# Designing a nanobody against a plant glutaredoxin domain-containing protein

Target, a glutaredoxin domain-containing protein from Embryophyta: MEDSLGEEQRMAQAMQEIEKLVQENAVVVFSQSRCCMCHVVKRLFCNLGVGPTVHELDERKEGVDMEKALLRLNNTVVLPTVFVGGKLVGGVDAVMAAHVSGNLVPRLKEAGALWL

Starting nanobody, numbered sequentially along the chain: ELQLVESGGGLVQAGGSLTVSCAASGFTFSITDMGWSRQAPGKERELVAMIDRYGETFYADTVEGRFTISRDNAKNTLYLQMNSLKPEDTAMYYCVANVRDRSLGPGRGTPYWGQGTQVTVSG

A model of the two together, with the target as the first chain:
């Protein structure tokens, strides 16, 4: 009981931290340092004129709680997880799908993410 | 106060090499994500290379394998080594700094641009 309440409190704090990060940065990528798929996302954004803000969860003290919070927010844990303009896009497959369908660039412009 | 000054542009033959540099001042260089963009006449600007504050580098598909971005935090200078140059690399090259701007909110930045340096590839 007490452990469940303490865990829910840490979960709420992690969800608040994620909300803050995604609202304060135009493009946020949550990743792990050993994940090569992060480079695929970063390369795509470079091609589009965007410099994302990347957070490596395995290098953060709060990383386990943040990963659990991402699972609760998204109903799945997929890293890297990408947010644009404070809203979830998803993992690599979702980002690529949004790009191919022509939906990614308008979201980036609306978020003010372009360096160009 | 904030300044980004590019240099090293010029005329080079196709297949040649050239290094452009950017002297930066007026902000904390070592914690600033930096990049190079280019614009050819009549074309849209494109970001060709980026180097973050940790030294991680990222390249556009059109230049990967041929261009190398680097930074010298002691000299507040950004570099772009361009090898195997092609006529389509002809453009004005701009230094870009994504400088943190707390007026936009914590963790957000504003991109700043230099005056550019012309690179012309003949042949």
């Amino acid at each position: 009981m007490e452990d469940s309440l303490g865990e829910e409190q840490r979960m709420a704090q992690a969800m608040q931290e994620i909300e803050k990060l995604v609202q304060e940065n135009a493009v946020v990528v949550f990743s792990q340092s050993r994940c090569c798929m992060c480079h695929v996302v970063k390369r795509l954004f470079c091609n589009l004129g965007v410099g994302p803000t990347v957070h490596e969860l395995d290098e953060r003290k709060e990383g386990v709680d943040m990963e659990k919070a991402l699972l609760r927010l998204n109903n799945t844990v997929v890293l890297p997880t990408v947010f644009v303009g404070g809203k979830l896009v998803g993992g690599v497959d979702a980002v690529m799908a949004a790009h191919v369908s022509g939906n990614l660039v308008p979201r980036l412009k609306e978020a003010g993410a372009l360096w160009l | 106060e904030l300044q980004l000054v590019e240099s090293g542009g010029g005329l080079v033959q196709a297949g040649g090499s050239l290094t452009v540099s950017c002297a930066a001042s007026g902000f904390t260089f070592s914690i600033t994500d930096m990049g190079w963009s280019r614009q050819a006449p009549g074309k849209e600007r494109e970001l060709v290379a980026m180097i973050d504050r940790y030294g991680e580098t990222f390249y556009a598909d059109t230049v990967e394998g041929r261009f190398t971005i680097s930074r010298d935090n002691a000299k507040n200078t950004l570099y772009l080594q361009m090898n195997s140059l092609k006529p389509e690399d002809t453009a004005m090259y701009y230094c870009v700094a994504n400088v943190r701007d707390r007026s936009l909110g914590p963790g957000r930045g504003t991109p700043y641009w230099g005056q550019g340096t012309q690179v012309t590839v003949s042949g």

Every structure and outcome here is a computer prediction, not a laboratory measurement.

## CDR3 and CDR2 at the interface

Q: Round 1 changes the binder's N to Q at position 98, in CDR3. What happens?

A: It outperforms the starting design in silico and becomes the baseline. Q98 still rests on target W115 and adds a hydrogen bond to the target's G112 backbone, probably because its amide reaches farther. Binder D61 loses its hydrogen bonding to target N47.

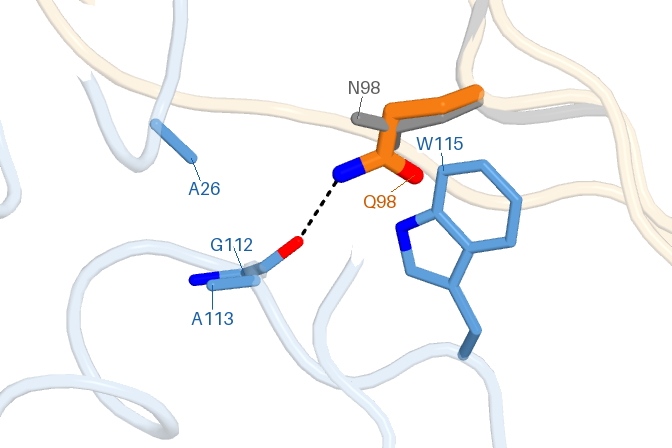
N to Q at position 98, with the old side chain gray, the new one orange, and target G112, A113 and W115 blue. Each close-up shows one of several predicted models, with close polar atoms joined by dashes; only those that persist from model to model count as bonds in the text.

Q: Round 2 combines E to S at position 56, in CDR2, with Q to N at position 98. How does it fare?

A: It scores below the baseline. Position 56 has no stable partner either way, while N98 loses the bond to target G112. Round 1 suggests that the shorter amide contributes to the drop.

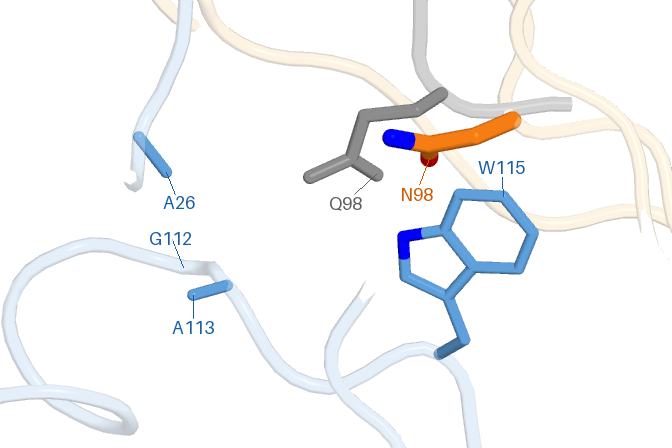
Q to N at position 98, near target G112 and W115.

Q: What follows in round 3 from R to S at position 53, in CDR2, and R to D at position 100, in CDR3?

A: The pair is predicted to impair binding severely, and the binder cannot be placed reliably. R100 hydrogen-bonds to the backbone of target Q23 and E24, where aspartate might be repelled by E24. Losing binder R53 could also matter.

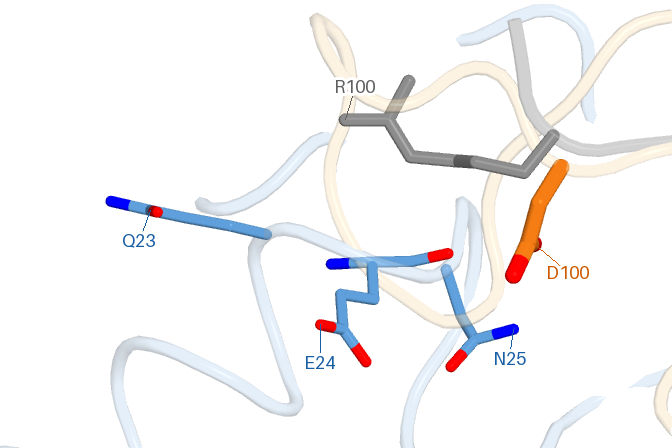
R to D at position 100, overlaid on the baseline pose beside target Q23, E24 and N25.

Q: Round 4 alters CDR3 with G to S at position 109 and P to G at position 111. What results?

A: It falls far below the baseline, with an uncertain pose. Binder G109 bonds backbone to backbone with target A111, and P111 grazes target G112 and L114. Losing proline may loosen the loop, though the two effects cannot be separated.

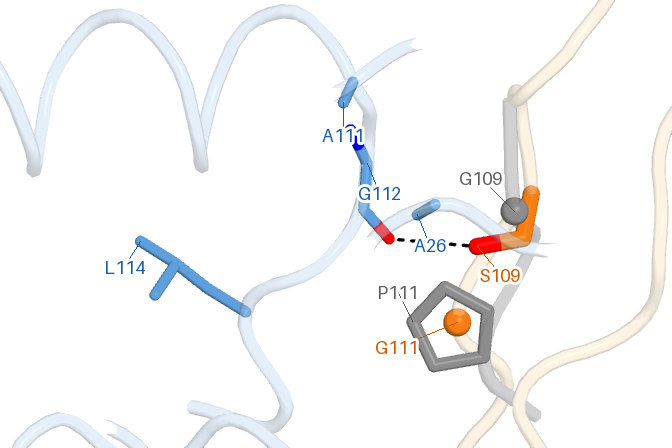
G to S at position 109 and P to G at position 111, near target A111, G112 and L114.

Q: How does round 5 fare, with Y to D at position 59, in CDR2, and Q to E at position 98?

A: It underperforms badly in silico and yields no dependable pose. Charged glutamate cannot donate Q98's hydrogen bond to target G112. Y59 only skims target R43 and C46, but its loss may contribute.

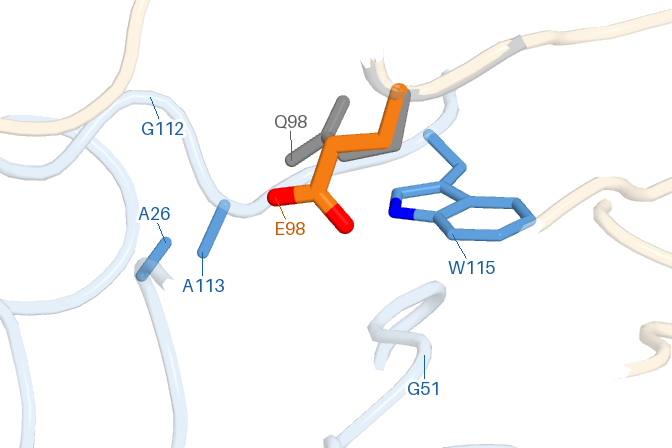
Q to E at position 98, overlaid on the baseline pose beside target G112 and W115.

Q: Round 6 makes two CDR2 replacements, M to L at position 50 and Y to F at position 54. What is their effect?

A: They are predicted to impair binding. M50 lies against target C46, V50, G51 and W115, whereas branched leucine keeps only G51 and W115, perhaps for lack of reach. F54 also loses tyrosine's faint contact with target H55.

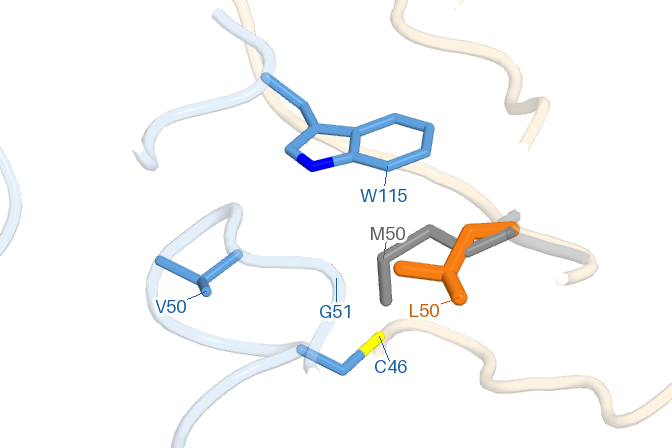
M to L at position 50, near target C46, V50, G51 and W115.

## CDR1 and CDR3 at the interface

Q: Round 7 pairs D to Q at position 33, in CDR1, with G to F at position 109. What happens?

A: The pair scores above the baseline and is carried forward. Q33 trades aspartate's contacts with target T53 and W115 for a hydrogen bond to the G51 backbone. F109 keeps the backbone bond to target A111 and lays its ring on E24, N25 and A26.

Binder R53 gains a salt bridge to target E24, while binder D61 and E64 lose theirs to target R43. The added aromatic surface plausibly helps, but neither replacement is tested alone.

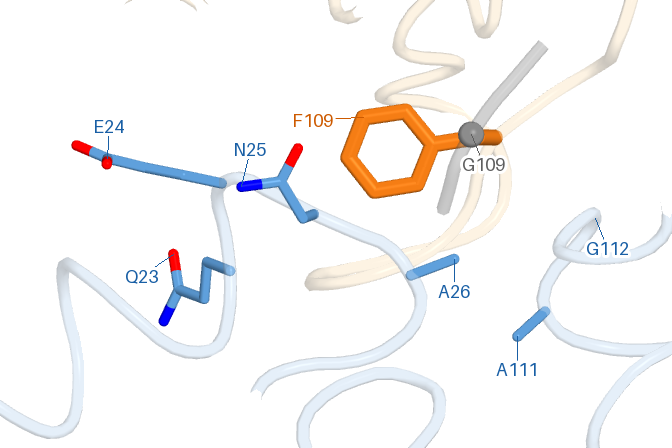
G to F at position 109, near target E24, N25, A26 and A111.

Q: What does R to S at position 102, in CDR3, do in round 8?

A: It scores about level with the baseline and is not kept. Neither side chain steadily engages the target, which may explain the tolerance.

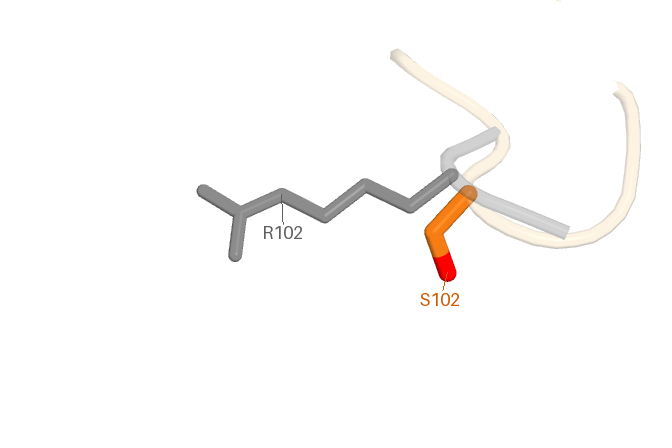
R to S at position 102, with no target residue near enough to draw.

Q: Round 9 tries M to F at position 34, in CDR1, with Q to I at position 98. How does it compare?

A: It underperforms the baseline in silico. I98 keeps contact with target W115, but its hydrocarbon side chain cannot make glutamine's hydrogen bonds to target G112, A113 and W115. Position 34 only brushes W115 either way, although its added bulk could matter too.

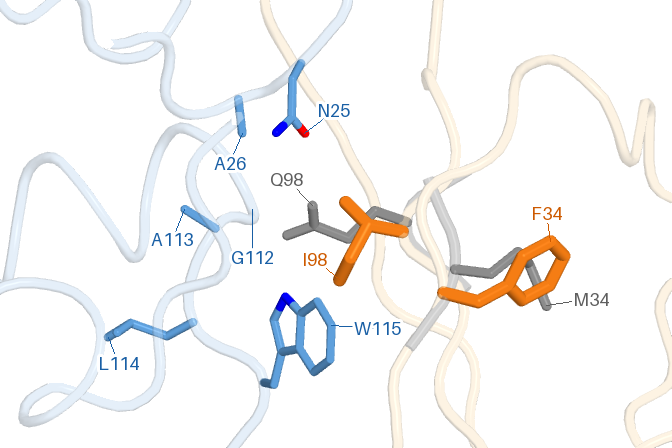
Q to I at position 98 and M to F at position 34, near target G112, A113 and W115.

Q: What comes of R to K at position 108, in CDR3, in round 10?

A: Predicted binding is essentially unchanged, so R108 stays. Lysine preserves the salt bridge to target E110 and the contact with A111, and no longer sits close to the target's like-charged K87.

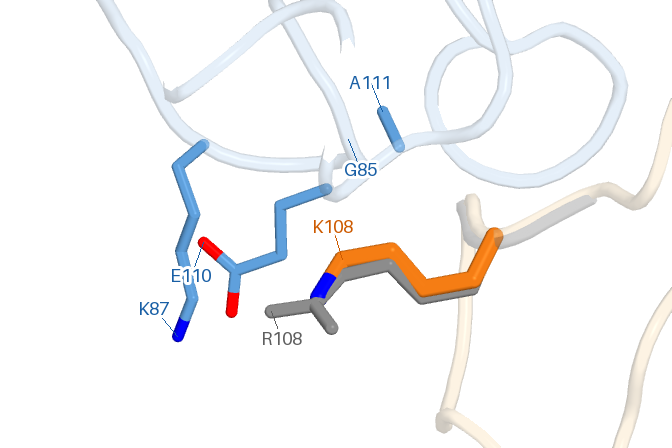
R to K at position 108, near target K87, E110 and A111.

Q: Round 11 combines R to K at position 100 with F to R at position 109. What is the outcome?

A: It scores far below the baseline, and the pose shifts. R109 merely grazes target E24, N25 and A26, and binder R53 loses its salt bridge. Position 100 has little contact to lose, so the missing ring is the likelier cause, though it is not isolated.

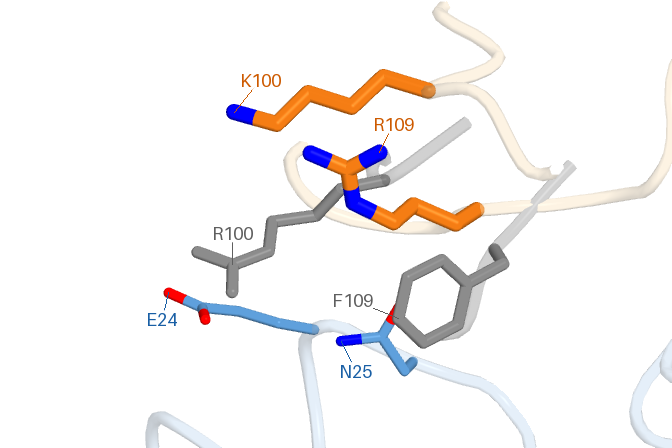
F to R at position 109 and R to K at position 100, with the old binder overlaid on the new pose beside target E24 and N25.

Q: How does round 12 fare, with Q to Y at position 33 and Q to M at position 98?

A: It roughly ties in silico, and both glutamines stay. Y33 spreads over target N25, G51, P52, T53 and W115 and bonds to the P52 backbone. M98 touches target A113 and W115 without hydrogen bonding. A gain at one position may offset a loss at the other.

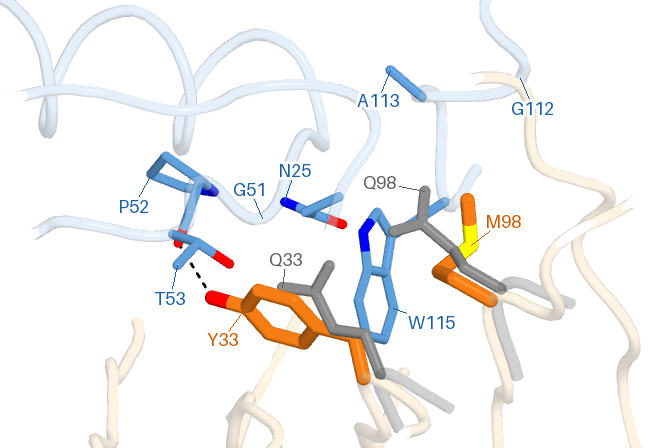
Q to Y at position 33 and Q to M at position 98, near target P52, A113 and W115.

## CDR2 and the other loops around the site

Q: Round 13 changes R to K at position 53. What happens?

A: The replacement is predicted to impair binding. Lysine keeps both the packing and the salt bridge with target E24, so its own contacts do not explain the drop. The cost may be indirect, as binder Y54 loses contacts with target K20 and E24.

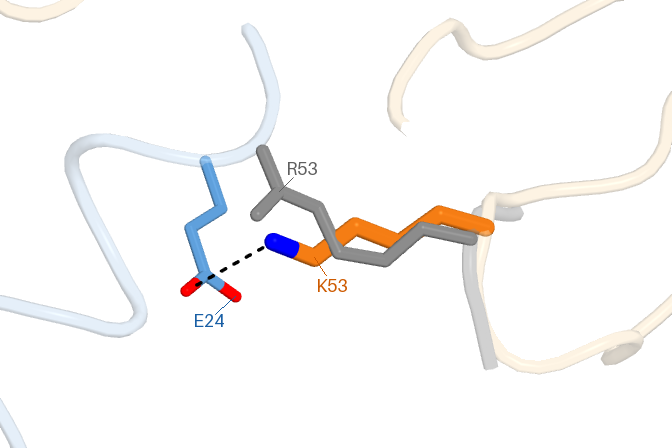
R to K at position 53, beside target E24.

Q: What does E to I at position 56 do in round 14?

A: It outperforms the baseline in silico and takes its place. Isoleucine settles against target T53, whereas glutamate has no stable partner, and binder D61 regains its salt bridge to target R43. A branched hydrocarbon plausibly suits threonine's methyl-bearing surface.

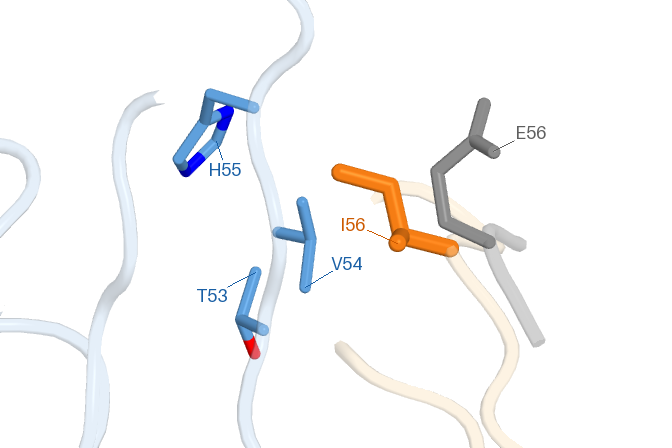
E to I at position 56, near target T53, V54 and H55.

Q: Round 15 tries M to Q at position 34. How does it fare?

A: It scores far below the baseline. Losing a glancing contact with target W115 hardly explains this. The position usually points into a nanobody's core, so a polar group may disturb the loops' support; binder R53 and Q98 both lose contacts.

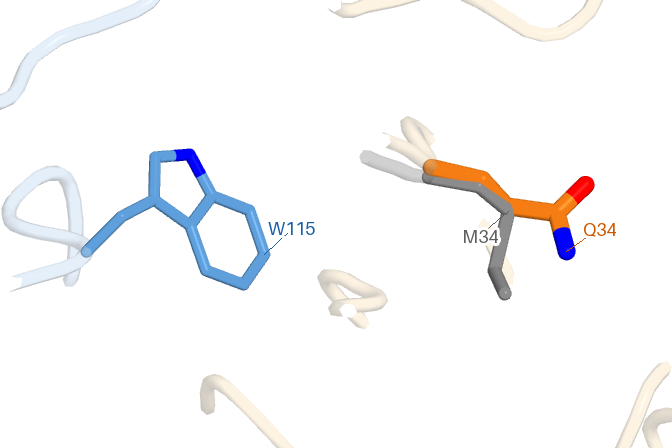
M to Q at position 34, with target W115.

Q: What follows from Q to E at position 33 in round 16?

A: It underperforms in silico. E33 still touches target W115, but hydrogen-bonds to target N25 instead of the G51 backbone. This spot may prefer a neutral hydrogen-bond donor, as both glutamine and tyrosine are.

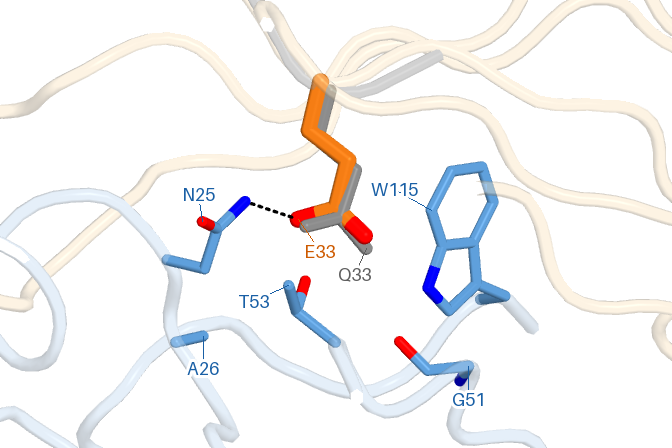
Q to E at position 33, near target N25, G51 and W115.

Q: Round 17 reverses a charge with R to D at position 108. What results?

A: Predicted binding is about the same, and the baseline stands. D108 rests on target A111 rather than E110, and the like-charge pairing with target K87 disappears. Together with round 10, this suggests that charge matters little here.

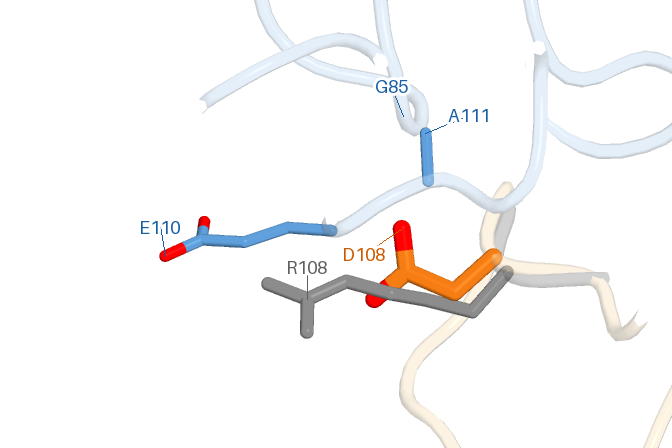
R to D at position 108, near target G85, E110 and A111.

Q: How does R to H at position 53 compare in round 18?

A: It scores below the baseline. Histidine still touches target E24 but forms no salt bridge, probably because it is shorter and mostly uncharged. Round 13 suggests that charge alone is not enough either.

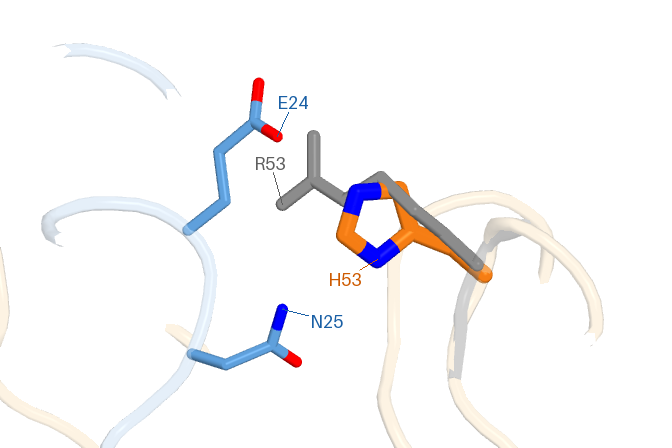
R to H at position 53, near target E24 and N25.

## The whole interface

The best design comes from round 14 and carries binder Q33, I56, Q98 and F109. It far outperforms the start in silico, with a confidently predicted interface.

Its sequence is: ELQLVESGGGLVQAGGSLTVSCAASGFTFSITQMGWSRQAPGKERELVAMIDRYGITFYADTVEGRFTISRDNAKNTLYLQMNSLKPEDTAMYYCVAQVRDRSLGPGRFTPYWGQGTQVTVSG

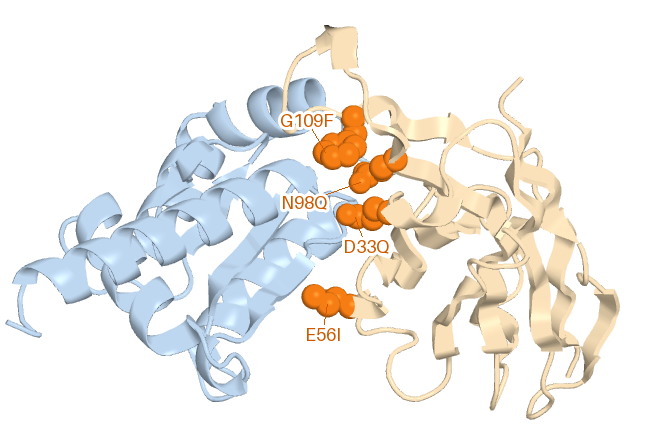
The final complex, with the target pale blue, the binder pale orange and side chains that differ from the start as orange spheres.

The predictions favor surrounding target W115 with binder L47, M50, V96 and W113, alongside neutral side chains that bond to the target's backbone. Glutamine serves at position 33, facing target G51, and at position 98, facing target G112 and A113. Binder Y33 with M98 is a comparable pairing.

Around target E24, they favor binder R53 and, on evidence from paired replacements only, F109. Hydrophobic isoleucine at position 56 suits target T53, while binder positions 102 and 108 tolerate the replacements tried.

They argue against glutamate at position 33, the shorter asparagine at position 98, lysine or histidine at position 53, and especially glutamine in place of binder M34, however little that methionine touches the target.